User: What surface does this minibinder cover on its target, a glycoside hydrolase family 95-like protein from an unclassified Paenibacillus?

Target: MLLQSHERDIHLLPALPGEWNEGSVKGLRARGGYTVNVSWANGLLEEATVTADFDGRSSVRYRGQTLDIDFTAGTSVTIGTAEEGLLRIRRGDAGTA

Starting binder: HDDDDDDELVKIPITVDIRIGGEPYSYTVEFTGPKSAFADYDRNRKRYRREARRLILAIILPQ

Here is the predicted structure of the unmutated complex.
Amino acid sequence: MLLQSHERDIHLLPALPGEWNEGSVKGLRARGGYTVNVSWANGLLEEATVTADFDGRSSVRYRGQTLDIDFTAGTSVTIGTAEEGLLRIRRGDAGTA
Amino acid sequence: HDDDDDDELVKIPITVDIRIGGEPYSYTVEFTGPKSAFADYDRNRKRYRREARRLILAIILPQ
């Protein structure tokens, strides 16, 4: 009874076991039309990629940090960490063709 | 002198079956690390599957 349909957090790695040093999981379908791939290394988030089927807004959570993102249909956002583990969108553009 | 006593890296895939809206899905989490860190894999397989499931559900069924 705790679920509320208006809470839309994509929660990355909520309790990564310490012995899982490096790893990944791909193709996770989050509610709202998102496809999420996640990788970690050294026990910490390395990269998450969220691809949106629709325009929309969603939040990504990692270790008590939340990053609110406005997605454009058909695009991907890549998320990682900066110094001290700060959650950050890396570049929204991969269009350096 | 060379010791492969090392912690040779090993890859462990954990596949979890989950129902979403009544439909069954299977997802695989892959992770690697020093062999010694996974020495008890066979004994811990249930625990690893539970942890993988938790990681997956946090994304596909947010709270």

Expert: It covers a strand edge and a largely hydrophobic patch beside it. The binder's second strand makes backbone hydrogen bonds around target E22 and S24, while its second helix lies across target L13, W20 and L28. All structures and outcomes here are computed, with no assay behind them. Each trial edits the template, meaning the best binder so far.

User: Binder E30 hydrogen-bonds to target S24, F31 touches target W20, and E51 touches target P17 and W20. Will the target be bound less tightly after E30->N + F31->V + E51->N?

Expert: No, more tightly by prediction, and this becomes the template. All three keep their partners. Removing acidic side chains near target E19 and E22 may ease repulsion, though no single edit can be credited.

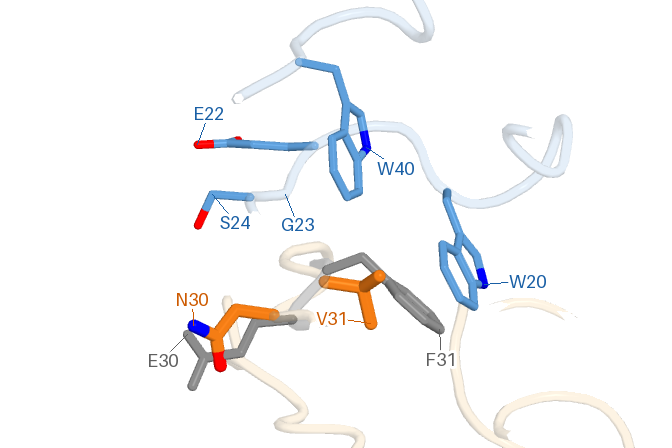
E30->N + F31->V near target W20, E22 and S24, with old side chains gray, new ones orange and target residues blue. Only one of the repeated predictions is pictured each time, with dashes for its possible hydrogen bonds; a bond that most other predictions lack is treated as absent in the text.

User: Binder N30 pairs with target S24, while Y48 and I56 in the second helix meet target W20 and L28 respectively. Would N30->H + Y48->M + I56->M outcompete the template?

Expert: No, it is predicted to lose badly. No reliable complex emerges, so the cause is uncertain; flexible methionines may fit less snugly than tyrosine and isoleucine.

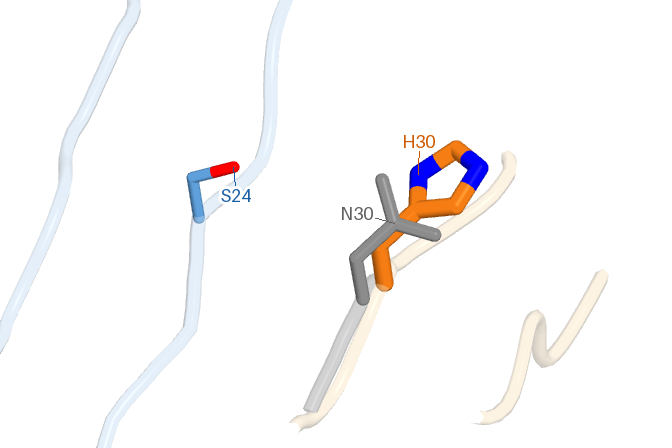
N30->H beside target S24.

User: Binder R47 forms a salt bridge with target E19, and loop residue P62 rests on target H11. Does R47->K + P62->R strengthen or weaken the complex?

Expert: It greatly weakens the modelled complex. K47 only grazes target E19. R62 hydrogen-bonds to the backbone of target E7 but sits near target R31. The lost bridge and the repulsion between positive charges could both contribute.

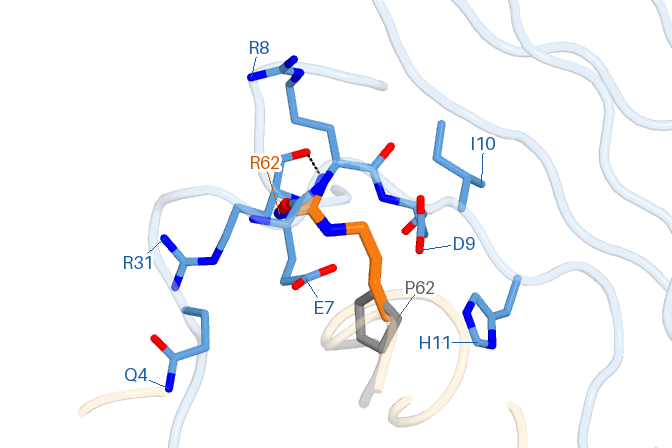
P62->R near target E7, R8, D9 and R31.

User: Binder D42 has no consistent target partner, I59 touches target L28 and V36, and I60 touches target L28, R29 and A30. Evaluate D42->E + I59->V + I60->V.

Expert: It probably matches the template in predicted binding, so the template stays. E42 remains uninvolved, V59 keeps its partners and adds target I10, and V60 retains only target L28. Smaller branched side chains seem adequate at this end of the helix.

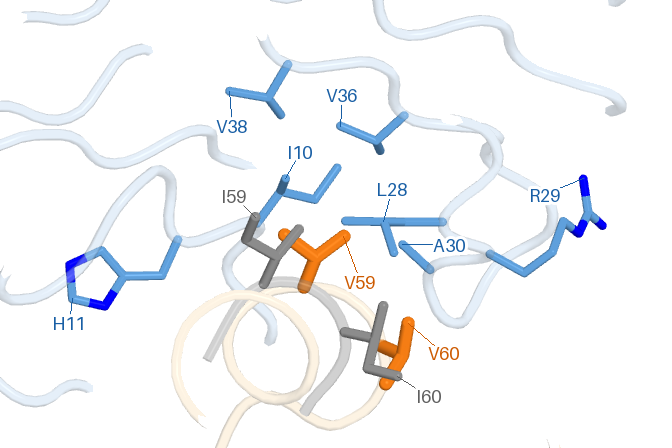
I59->V + I60->V near target I10, L28 and V36.

User: Binder T32 pairs with target E22, L55 lies against target L13 and W40, and I60 spans target L28 to A30. I'm curious whether T32->R + L55->Y + I60->Y leaves the target bound more firmly.

Expert: No, the expected hold is much less firm. The binder cannot be placed with confidence. The tyrosines may be too bulky for the helix face, but the arginine could also be responsible.

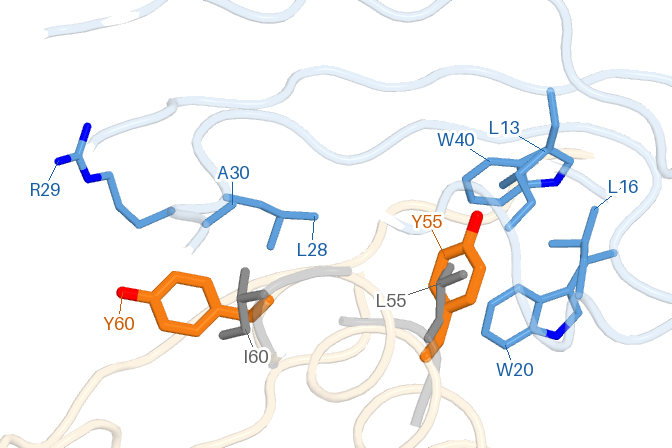
L55->Y + I60->Y with target L13, L28 and W40.

User: Binder Y27, on the second strand, covers target G27 and L28. Characterise the effect of Y27->M.

Expert: Strongly unfavourable: predicted binding suffers, and no dependable arrangement remains. This lone edit suggests that the flat ring supplies packing, or support for the fold, that methionine cannot.

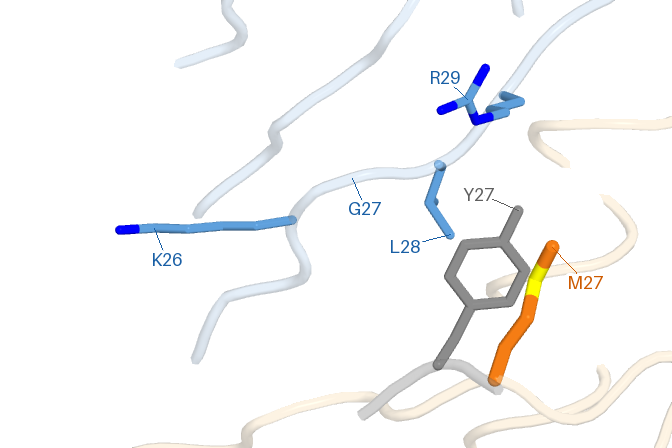
Y27->M beside target G27 and L28.

User: Binder T32 bonds to the backbone of target E22, and L55 contacts target L13 and W40. Will the target be bound less tightly after T32->H + L55->I?

Expert: No, the prediction is tighter binding, and both edits enter the template. H32 preserves the backbone bond, while I55 touches target L13 and W20. Binder A58 also gains a backbone bond to target H11. The helix may sit better, though either edit could drive the gain.

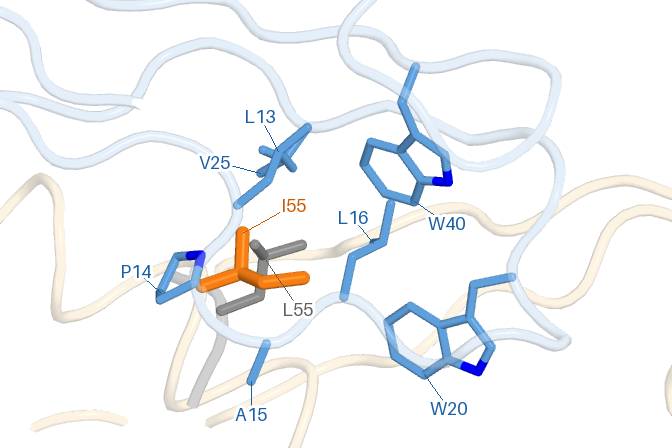
L55->I among target L13, W20 and W40.

User: Binder strand residue V29 meets target V25 and W40, while helix residue R54 skims target P14 and A15. Would V29->I + R54->K outcompete the template?

Expert: No, it is expected to lose by a wide margin. I29 keeps the same partners and K54 rests on target A15. Binder P62 loses target D9, but other contacts form, so the contacts do not explain the drop.

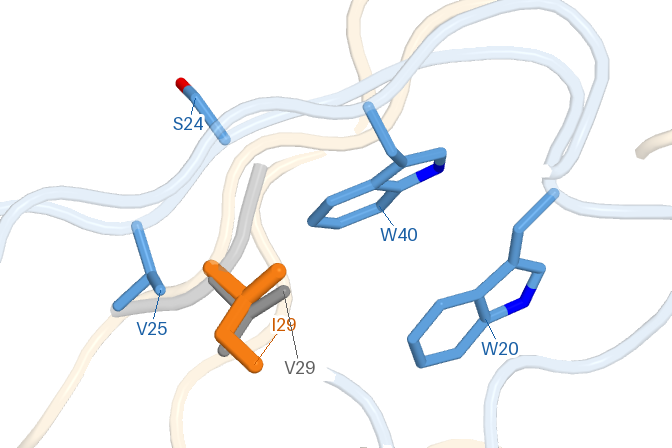
V29->I beside target V25 and W40.

User: Binder R47 now only brushes target E19, N51 contacts target P17 and W20, and I56 contacts target L28. Does R47->I + N51->G + I56->V strengthen or weaken the complex?

Expert: It sharply weakens the computed complex. I47 has no stable partner and G51 scarcely reaches target W20, although V56 retains target L28. Glycine may both remove packing and loosen the helix.

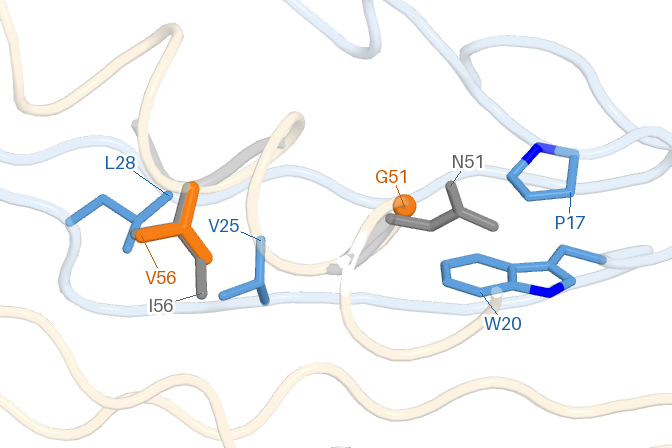
N51->G + I56->V near target P17, W20 and L28.

User: Binder N30 pairs with target S24, N51 touches target P17 and W20, and I59 nestles among target I10, L28 and V36. Evaluate N30->Q + N51->Q + I59->L.

Expert: It is predicted to fall far short of the template, with no trustworthy placement. The chemistry hardly changes, so side-chain length or branching probably matters somewhere among these positions.

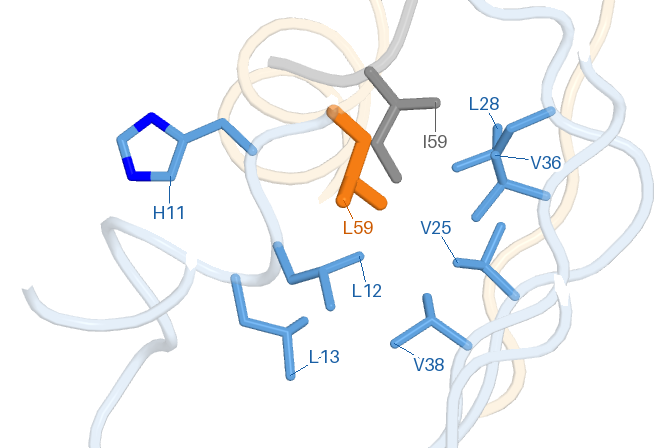
I59->L with target L28, V36 and V38.

User: Binder V31 touches target W20, and I55 touches target L13 and W20. Does V31->Y + I55->Q leave the target bound more firmly?

Expert: No, far less firmly in the prediction, which gives no clear binding geometry. Tyrosine may crowd the tryptophan, and glutamine may bury a polar group in a greasy patch.

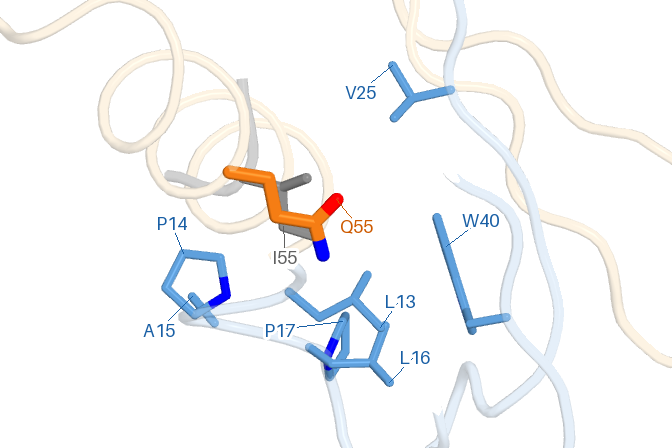
I55->Q near target L13, L16 and W40.

User: Binder N51 and A52 both lie against target W20, and N51 also meets target P17. Characterise the effect of N51->L + A52->S.

Expert: Very unfavourable for modelled binding. L51 keeps both partners, but S52 makes only marginal contact with target W20. Serine's polarity or weaker helix preference might be the cost, though leucine cannot be cleared.

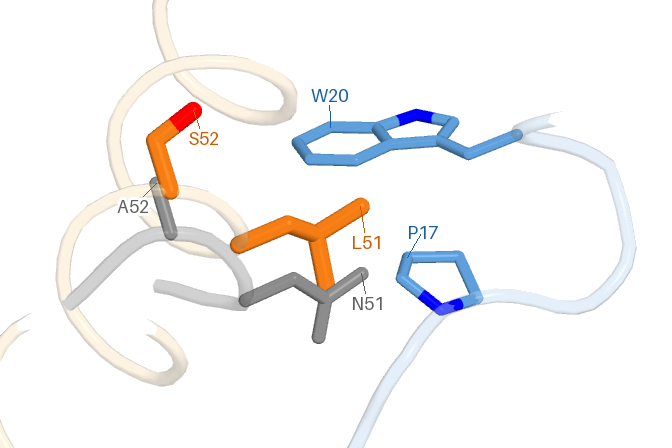
N51->L + A52->S beside target P17 and W20.

User: Binder A52 touches target W20, while A58 sits against target H11 and P14 and bonds to the H11 backbone. Will the target be bound less tightly after A52->L + A58->V?

Expert: Yes, much less tightly, as predicted. No convincing complex forms, perhaps because one or both alanines occupy spaces too tight for larger side chains.

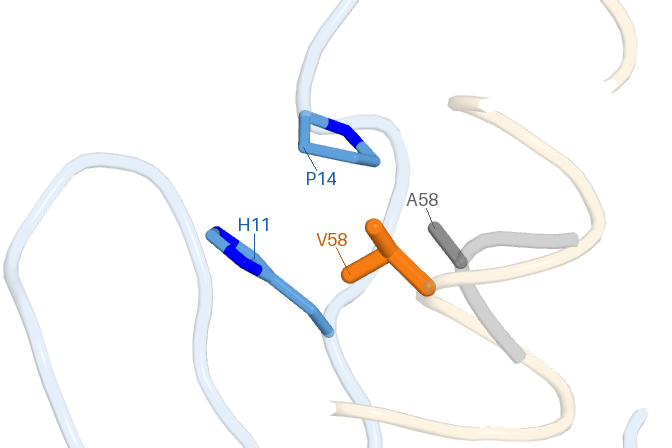
A58->V with target H11 and P14.

User: Binder A37, in the first helix, just grazes target E19. Would A37->M outcompete the template?

Expert: Yes, it is predicted to, and it becomes the template. M37 packs against target E19 and W20. The gain belongs to this edit alone, probably because the longer side chain covers surface that alanine cannot reach.

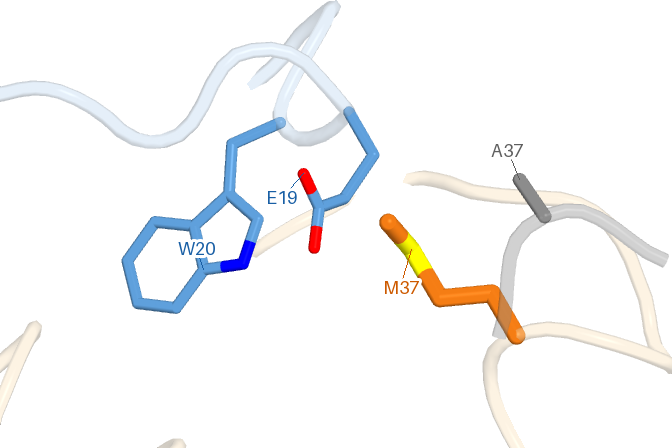
A37->M near target E19 and W20, with the old binder laid onto the new pose.

User: Binder I59 contacts target I10, L28 and V36. Does I59->V strengthen or weaken the complex?

Expert: Neither appreciably, by prediction, so the template keeps I59. Valine reaches the same residues, suggesting that isoleucine's extra carbon adds little.

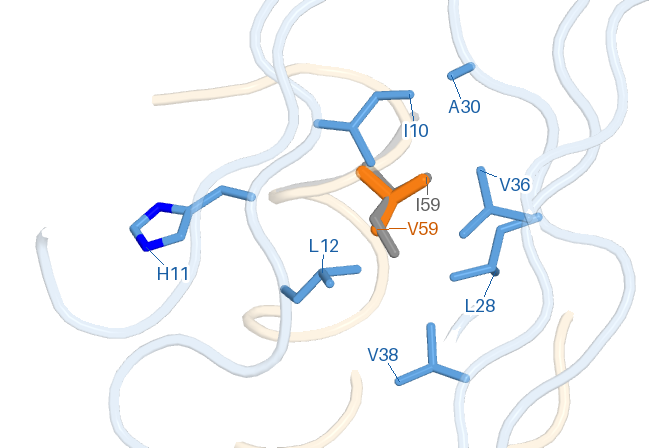
I59->V among target I10, L28 and V36.

User: Binder N30 pairs with target S24, Y48 leans on target W20, and I59 meets target I10, L28 and V36. Evaluate N30->K + Y48->W + I59->F.

Expert: It is expected to underperform the template severely. K30 and W48 keep their partners, and F59 additionally reaches target H11, L12 and V38. However, binder I14, I55 and A58 lose packing against target W20, L13 and H11 respectively. The larger rings may gain their room by displacing neighbours.

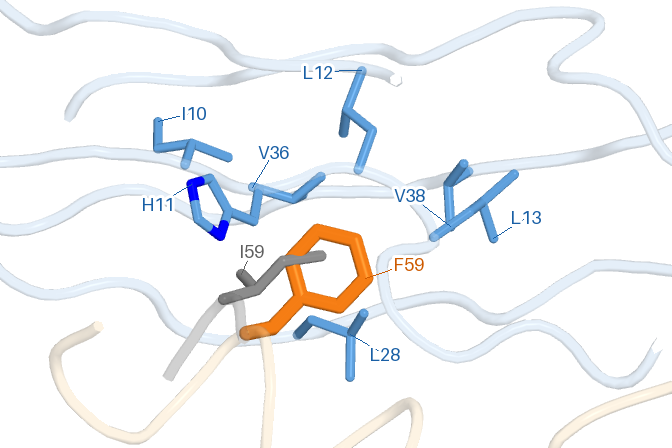
I59->F among target I10, H11, L12, L28, V36 and V38.

User: Which design is best overall, and what does this target want?

Expert: The best carries E30->N + F31->V + T32->H + A37->M + E51->N + L55->I and is predicted to bind far better than the start.

Final binder: HDDDDDDELVKIPITVDIRIGGEPYSYTVNVHGPKSMFADYDRNRKRYRRNARRIILAIILPQ

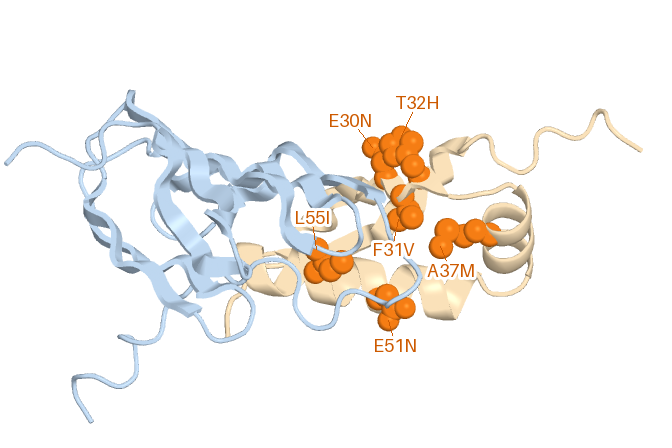
The whole final complex, with the target pale blue, the binder pale orange and side chains that differ from the start as orange spheres.

The predictions favor a binder anchored by backbone bonds from positions 30, 32 and 58 to target S24, E22 and H11 respectively. Target W20 is the hub, surrounded by binder I14, V31, M37, Y48, N51 and I55, and a long hydrophobic side chain at 37 is the one individually demonstrated gain. Around target L28, they favor aromatic Y27 and branched aliphatic residues at binder 56, 59 and 60, with isoleucine or valine serving equally at 59.

Less certainly, because the edits come in groups, they favor asparagine at binder 30 and 51, alanine at 52 and 58, and arginine at 47 facing target E19. The same evidence argues against large rings at binder 55, 59 and 60, a polar side chain at 55, glycine at 51 and positive charge near target R31.